# Antibody side-chain swaps against a bacterial DUF4864 protein

The target is a bacterial DUF4864 domain-containing protein: MTCTPLPTTTASTGVKCRSAVALFVALGFTAAPVAMPTDAHAAREAHIEAEQKAASVAHHDLVAIQQVIREQMAAFSADDAQAAFKYATPMVQKRFGNADKFFAMVKTGYAPLYRARMVSFHLAKPDRGNEDAIIQSVIIQGPTGLLVNALYRMVRMDGGEWRIAGCVLRQSEEMAL

The starting Fv, numbered sequentially along each chain: VH: QVQLVQSGAEVKKPGSSVKVSCKASGGSLIDIDISWVRQAPGQGLEWMGWIDPFFNLENYAQKFQGRVIITADESSNTAYMELNSLKSEDTAVYYCAKFNNPGGGPFVSLEEGALDIWGQGTMVTVSS VL: DIVLTQTPLSLPVSLGDQASISCRSSQSVLDFNGINVLHWYLQKPGQSPKLLIYKASNRASGVPDRFSGSGSGTDFTLKISRVEAEDLGVYFCSQSLSSGSHTFGAGTKLELK

Co-folded model of the target and the binder:
């Protein structure tokens, strides 16, 4: 077993206990959590807090990323293969060769994306610490009503725009709404 | 056409670890989802887990959680499966196999894939 | 976990016979694309498994048309219209639906009488 401890890069100088204490409003759990039995508990919470902070994505990037995903899905619903294809990275575009091949693949392998009923954006984080490559989690309700989880790999282009480098779908686990 | 070549047979003592390699050729590992499957002598096939290097995702069968680590090294085009705390019942042939996914890499459905290209297998024998 | 039950576990045949192997899933293997993600493999002695049929009914490249797969949901069948010597070995069904689990049937040994 070889764990590659990313903590060395994340745990260095940036770890502070106090910053996301808003979560610990849950720590306002009660005075009891404040009186936790050991320093190890406090250190663990500080580490978790720092990791969450380091994994965050700037709000303006989230807005841009989510807009790209919504616009591509709108293009699928409009049967506009060319418009949908423009949101893919040049590498994906080269791989498929043309928009019609790309759109045909989406209809057969990504059926929930074609005329989806609902889209809900969830956690987004940098891929392996790269702020120019964001993994955006999305819950999609397809046209039949079935829920799927999607992970979009979003890449920032040289001009600053975000494009879709890839998408994987998994059947959603049952969700309590 | 993608081909998968595995490392050679190994004999291990109980409590030790083994790391089996699976080198891909005819395609880039970043675009290849790899599953690991084992077969104890005279027994059926048992799925252990998979890795998707493009999305940096892995998943393990519940039986192997905590003992198996599946990794990919894109620079050497090689996937690895490491199994820790070996027991005699871990004696088996270990296979790596490639998913037959539409689109490959960037656009995959993890549920659709069949295993279309298999490595030759690596015998791991665990004995005192 | 999805359990796949193959019957029979041993299938003695004469060359030229028709053979039929059943795979039953404990729950539907229909995925979000409307596809039955149930596959068939042949393992000959001393060899790695080879894909025969994917997504219930599609023959893999190089697989003769005497092999056919059918079924949906929970009940699947592999048929061999005329068994040849190179068809002998162990047949496994497999499902790939659950993102947390891929499972195999126990196998059916196709062997000469």
């Amino acid at each position: 077993m070889t764990c590659t401890p990313l903590p060395t890069t994340t745990a260095s100088t940036g770890v502070k206990c106090r910053s996301a204490v808003a979560l610990f409003v849950a720590l306002g759990f009660t005075a009891a959590p404040v009186a936790m039995p050991t320093d190890a508990h406090a250190a663990r919470e500080a580490h978790i807090e720092a990791e969450q902070k380091a994994a965050s994505v700037a709000h303006h990037d989230l807005v841009a990323i989510q807009q790209v995903i919504r616009e591509q899905m709108a293009a699928f619903s409009a049967d506009d293969a060319q418009a949908a294809f423009k949101y893919a990275t040049p590498m994906v575009q080269k791989r498929f060769g043309n928009a019609d091949k790309f759109f045909a693949m989406v209809k057969t392998g990504y059926a929930p994306l074609y005329r989806a009923r609902m889209v809900s954006f969830h956690l987004a984080k940098p891929d392996r610490g790269n702020e120019d490559a964001i993994i955006q989690s999305v819950i999609i309700q397809g046209p039949t009503g079935l829920l799927v989880n999607a992970l979009y790999r979003m890449v920032r282009m040289d001009g600053g725009e975000w494009r879709i480098a890839g998408c994987v779908l998994r059947q959603s686990e049952e969700m309590a709404l | 056409q993608v081909q998968l070549v595995q490392s050679g047979a190994e004999v291990k003592k109980p409590g030790s670890s083994v790391k089996v390699s699976c080198k891909a050729s005819g395609g880039s590992l970043i675009d290849i989802d790899i599953s690991w499957v084992r077969q104890a002598p005279g027994q059926g096939l048992e799925w252990m887990g998979w890795i998707d290097p493009f999305f940096n995702l892995e998943n393990y069968a519940q039986k192997f959680q905590g003992r198996v680590i599946i990794t990919a090294d894109e620079s050497s085009n090689t996937a690895y499966m490491e199994l820790n705390s070996l027991k005699s019942e871990d004696t088996a042939v270990y296979y790596c196999a490639k998913f037959n996914n539409p689109g490959g890499g960037p656009f995959v459905s993890l549920e659709e894939g069949a295993l279309d290209i298999w490595g030759q297998g690596t015998m791991v024998t665990v004995s005192s | 976990d999805i359990v796949l039950t193959q019957t029979p576990l041993s299938l003695p045949v004469s060359l030229g016979d028709q053979a039929s192997i059943s795979c039953r899933s404990s729950q539907s293997v229909l995925d979000f694309n409307g596809i039955n993600v149930l596959h068939w493999y042949l393992q000959k002695p001393g060899q790695s498994p080879k894909l025969l049929i994917y997504k219930a009914s599609n023959r893999a490249s190089g697989v003769p048309d005497r092999f056919s797969g059918s079924g949906s949901g929970t009940d699947f069948t592999l048929k061999i219209s005329r068994v040849e010597a190179e068809d002998l070995g162990v047949y496994f069904c497999s499902q790939s639906l659950s993102s947390g689990s891929h499972t195999f049937g126990a196998g059916t040994k196709l062997e000469l009488k």

All structures and changes in binding described here are computed, not measured.

## Trial 1: VL N33Q

VL N33Q is inferior to the starting template by the score. In CDR-L1, N33 hydrogen-bonds to the backbone of target G109 and A111 and packs against both. Glutamine keeps the amide but only grazes this stretch, and the pose shifts. Its extra methylene probably puts the amide out of register.

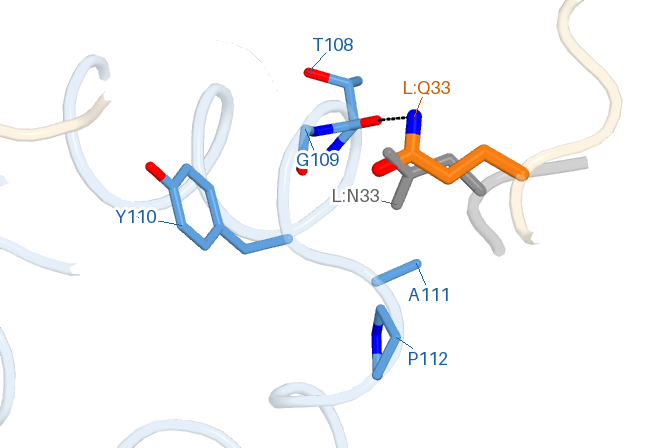
VL N33Q beside target T108 to P112, with the old side chain gray, the new one orange and target residues blue. Throughout, dashed lines are the polar contacts of just the one model drawn; a bond that most other predictions lack is treated as absent in the text.

## Trial 2: VL N33I

The score puts VL N33I about level with the template, which stays. Isoleucine cannot form the side-chain hydrogen bonds and has no stable target contact. New contacts elsewhere, including VH P106 against target V92, may compensate, so the asparagine seems dispensable in this background.

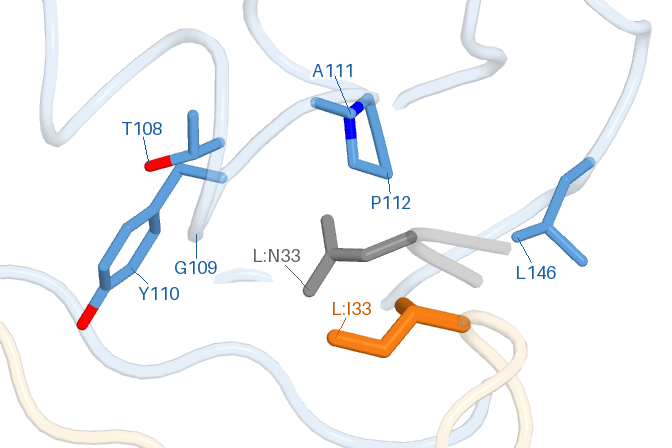
VL N33I with target T108 to P112 and L146.

## Trial 3: VH S109V and VH E111S

Together, VH S109V and E111S are superior by the score and become the template. In CDR-H3, valine packs against target Y110, which serine only brushed, while S111 gives up the glutamate's hydrogen bond to the target Q171 backbone.

VH V108 gains backbone hydrogen bonds to target C167 and L169, and VH L110 gains one to target L169. Valine favors extended backbones and may help the loop pair with this strand, but neither swap is tested alone.

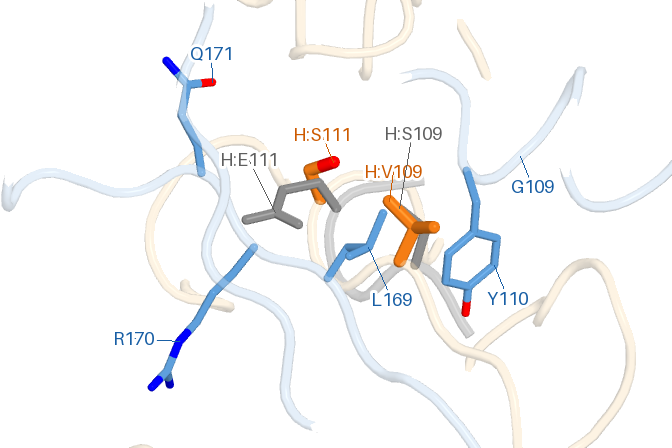
VH S109V and E111S near target Y110, L169 and Q171.

## Trial 4: VH F107I

By the score, VH F107I is inferior. The CDR-H3 phenylalanine sits between target helix residues V92, F96 and M105, loop residue Y110, and strand residues G166 and C167. Isoleucine retains only F96, M105 and Y110, and the pose shifts. It is hydrophobic but apparently too short to span the pocket.

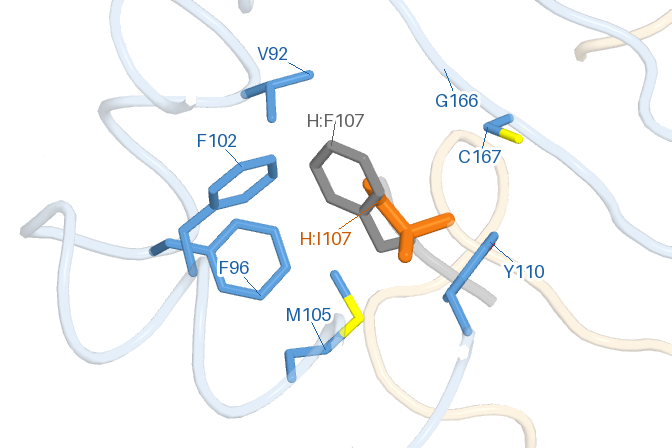
VH F107I among target V92, F96, M105, Y110 and C167.

## Trial 5: VH N56G

VH N56G leaves the score about unchanged and is not kept. The CDR-H2 asparagine rests against target R128, which glycine hardly reaches. That contact seems to contribute little.

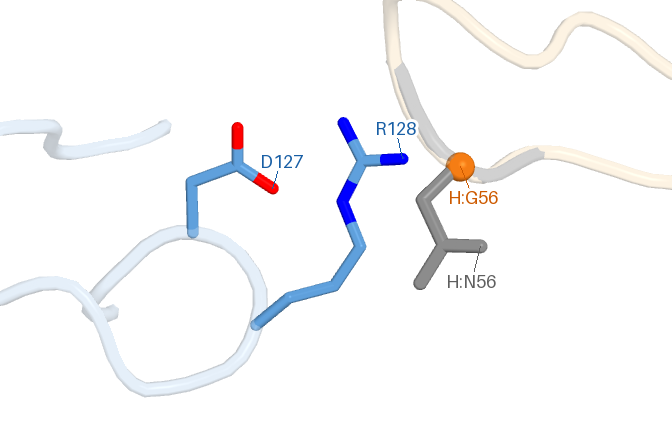
VH N56G next to target D127 and R128.

## Trial 6: VH F55L and VL F32Y

Combining VH F55L with VL F32Y gives a design far inferior by the score. In CDR-H2, F55 covers target L151, R153 and G166 to V168, whereas leucine only skims part of that surface. In CDR-L1, tyrosine keeps the packing on target P112 and V148, adds L146 and a backbone hydrogen bond to Q171, but stops packing on L169 and R170. The Fv adopts a different pose, and either swap could be responsible.

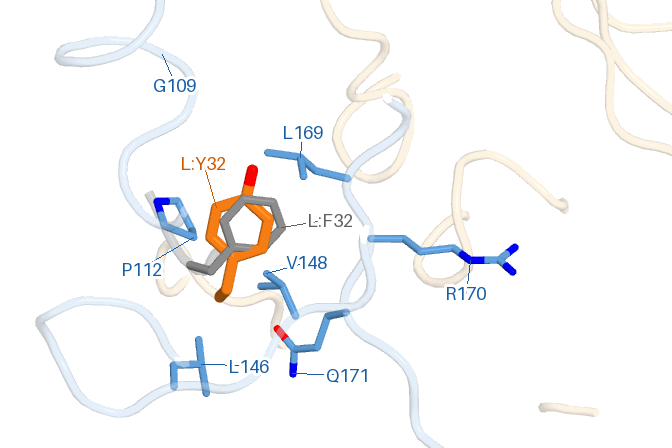
VL F32Y with target P112, L146, V148, L169 and Q171.

## Trial 7: VL N33F

VL N33F comes out far inferior by the score. The template's hydrogen bonds to the target G109 and A111 backbone need the amide, and the variant cannot be placed reliably on the target. Since isoleucine was tolerated earlier without those bonds, the ring's bulk is the likelier problem.

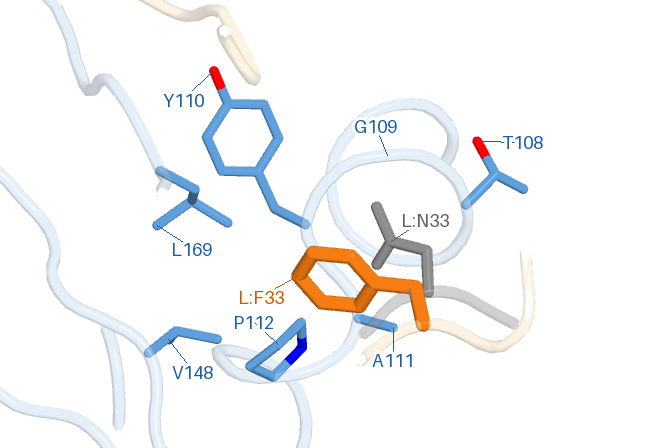
VL N33F, overlaid on the template's pose, near target G109, A111 and P112.

## Trial 8: VL D31G

With VL D31G, the design is inferior by the score. This CDR-L1 aspartate only brushes target Q171, so losing that contact explains little. However, the pose shifts and VL N33 loses its hydrogen bond to target A111. Glycine may loosen a loop that positions more important neighbors.

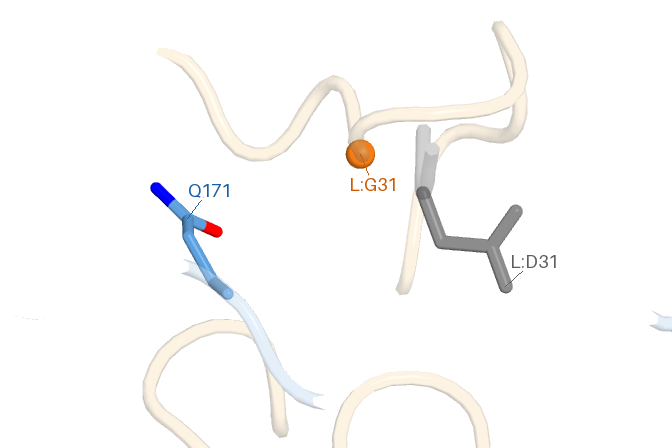
VL D31G beside target Q171.

## Trial 9: VH G103F

VH G103F is superior by the score and joins the template. The CDR-H3 glycine lies near target R95, F96 and M105 with little contact, while phenylalanine packs on target M105 and G109. Covering this nonpolar surface plausibly outweighs the loss of the salt bridge between VH D31 and target R95.

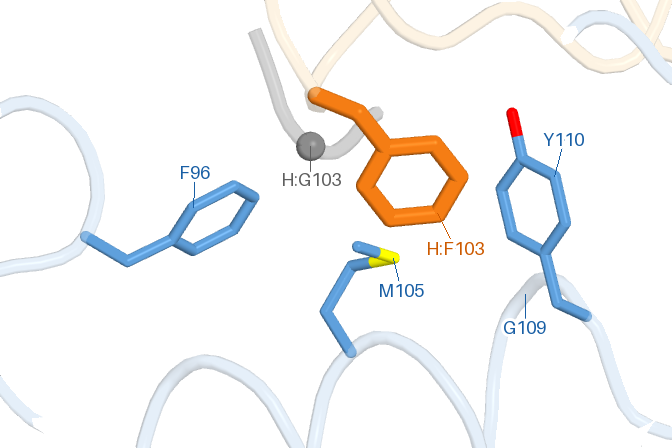
VH G103F against target F96, M105, G109 and Y110.

## Trial 10: VH N56G

On the updated template, VH N56G again makes no real difference to the score and is dropped. Packing against target R128 fades as before. The salt bridge from VH D31 to target R95 returns without an overall gain, suggesting that neither contact is decisive.

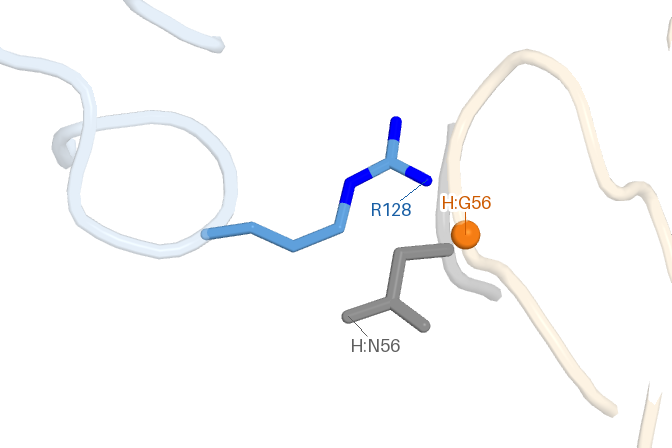
VH N56G near target R128.

## Trial 11: VH V109I

The score rates VH V109I superior, making it the new template. Valine packs on target Y110 and L169, and isoleucine on G109 and Y110. VH F103 now reaches target F96, VH F107 gains a backbone hydrogen bond to target Y110, and the VH D31 salt bridge returns, although some contacts with target C167 and R153 go. The extra carbon may seat CDR-H3 more snugly while preserving beta branching.

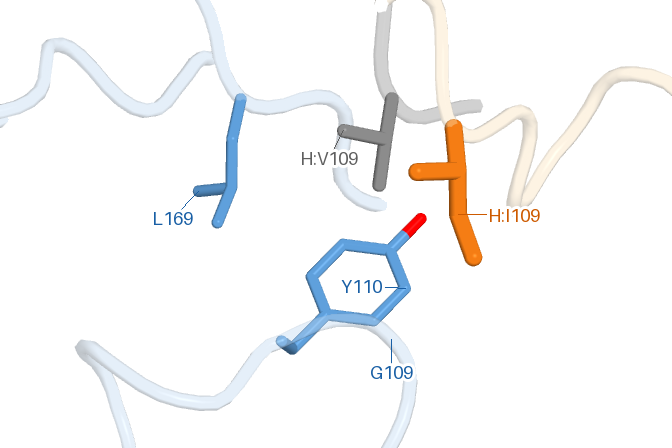
VH V109I with target G109, Y110 and L169.

## Trial 12: VH F54L and VH L110T

The pair VH F54L and L110T is far inferior by the score. In CDR-H2, leucine keeps the backbone hydrogen bond to target R128 and the packing on R153, but loses A165. In CDR-H3, the smaller, more polar threonine loses the packing on target V168, as does nearby VH V108. Reduced hydrophobic coverage is a plausible cause, though the two swaps cannot be separated.

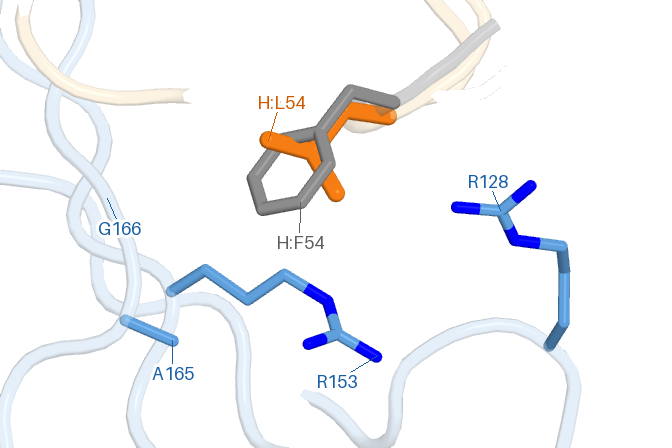
VH F54L near target R128, R153 and A165.

## Trial 13: VL F32K

By the score, VL F32K is far inferior. Phenylalanine lies against target P112, V148 and L169, and with lysine no dependable pose emerges. A charged, flexible chain is probably a poor substitute for a ring on this hydrophobic patch.

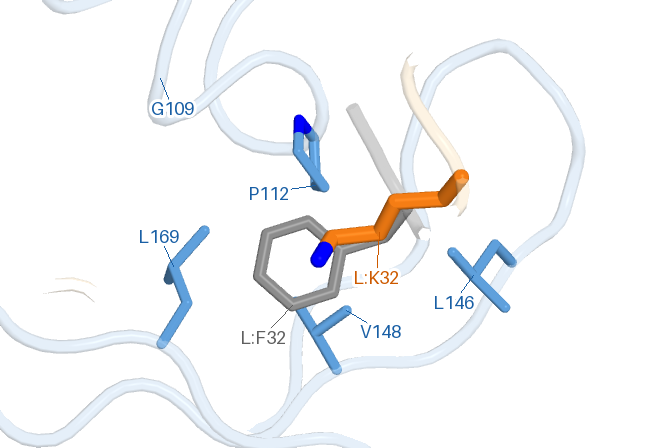
VL F32K with target P112, V148 and L169.

## Trial 14: VH L57Y and VL N33D

VH L57Y plus VL N33D is far inferior by the score. In the template, CDR-H2 L57 packs on target L151, and VL N33 hydrogen-bonds to the backbone of target G109, Y110 and A111. The variant's placement is too uncertain to read contacts from. Tyrosine adds bulk, and aspartate replaces a hydrogen-bond donor with a negative charge, so either could be at fault.

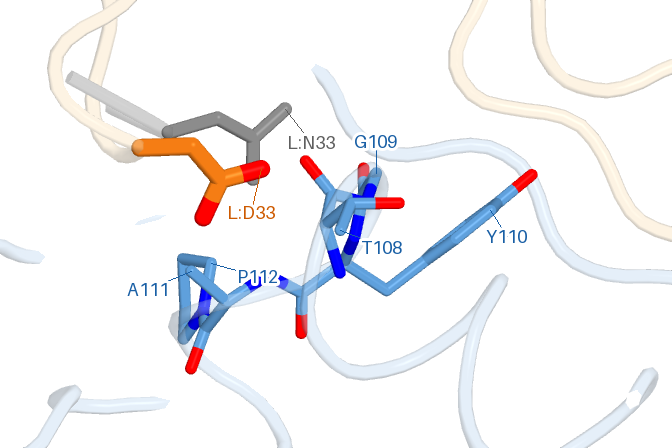
VL N33D, overlaid on the template's pose, beside target T108 to P112.

## Trial 15: VH P106W

Swapping VH P106 for tryptophan is far inferior by the score. The CDR-H3 backbone still hydrogen-bonds to target C167, but the side chain packs on target M91 instead of R95, and the salt bridge from VH D31 to target R95 disappears. Some strand contacts are gained, so contacts alone do not explain the size of the drop. Proline's compactness and rigidity may matter.

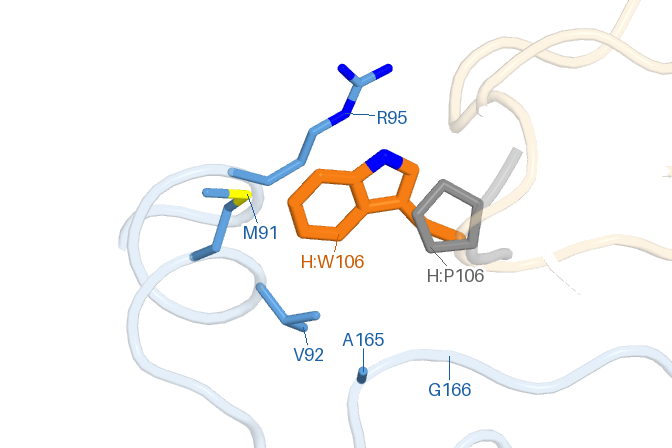
VH P106W among target M91, V92 and R95.

## What this target wants from a binder

The best design carries VH G103F, S109I and E111S, and is far superior to the start by the score: VH: QVQLVQSGAEVKKPGSSVKVSCKASGGSLIDIDISWVRQAPGQGLEWMGWIDPFFNLENYAQKFQGRVIITADESSNTAYMELNSLKSEDTAVYYCAKFNNPFGGPFVILSEGALDIWGQGTMVTVSS VL: DIVLTQTPLSLPVSLGDQASISCRSSQSVLDFNGINVLHWYLQKPGQSPKLLIYKASNRASGVPDRFSGSGSGTDFTLKISRVEAEDLGVYFCSQSLSSGSHTFGAGTKLELK

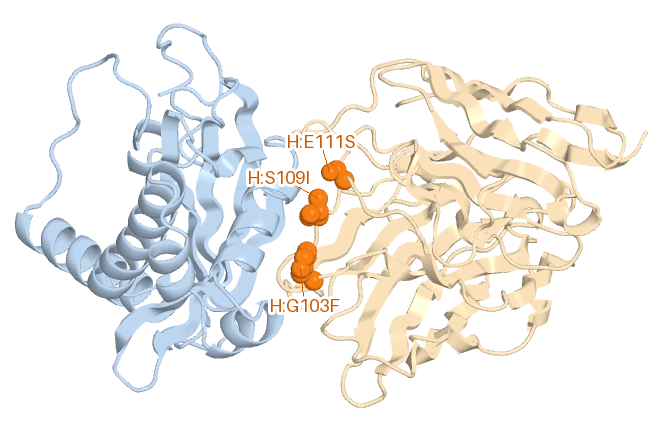
The final complex, with the target pale blue, the binder pale orange and side chains that differ from the start as orange spheres.

The predictions favor a hydrophobic CDR-H3 between the target's helices and strands. That means phenylalanine at VH 107 filling the pocket, another at VH 103 covering target F96 and M105, and isoleucine at VH 109 against target Y110. Proline suits VH 106, whose backbone pairs with target C167.

On the flanks, the models favor VL F32 on target P112, V148 and L169, and a compact residue such as asparagine at VL 33. VH F54, F55, L57 and L110 cover the target's strands and look worth keeping, although they were changed only in paired swaps. VH N56 matters little.

The predictions argue against shrinking VH F107, putting lysine at VL 32, placing long or bulky side chains at VL 33, and introducing tryptophan at VH 106 or glycine at VL 31.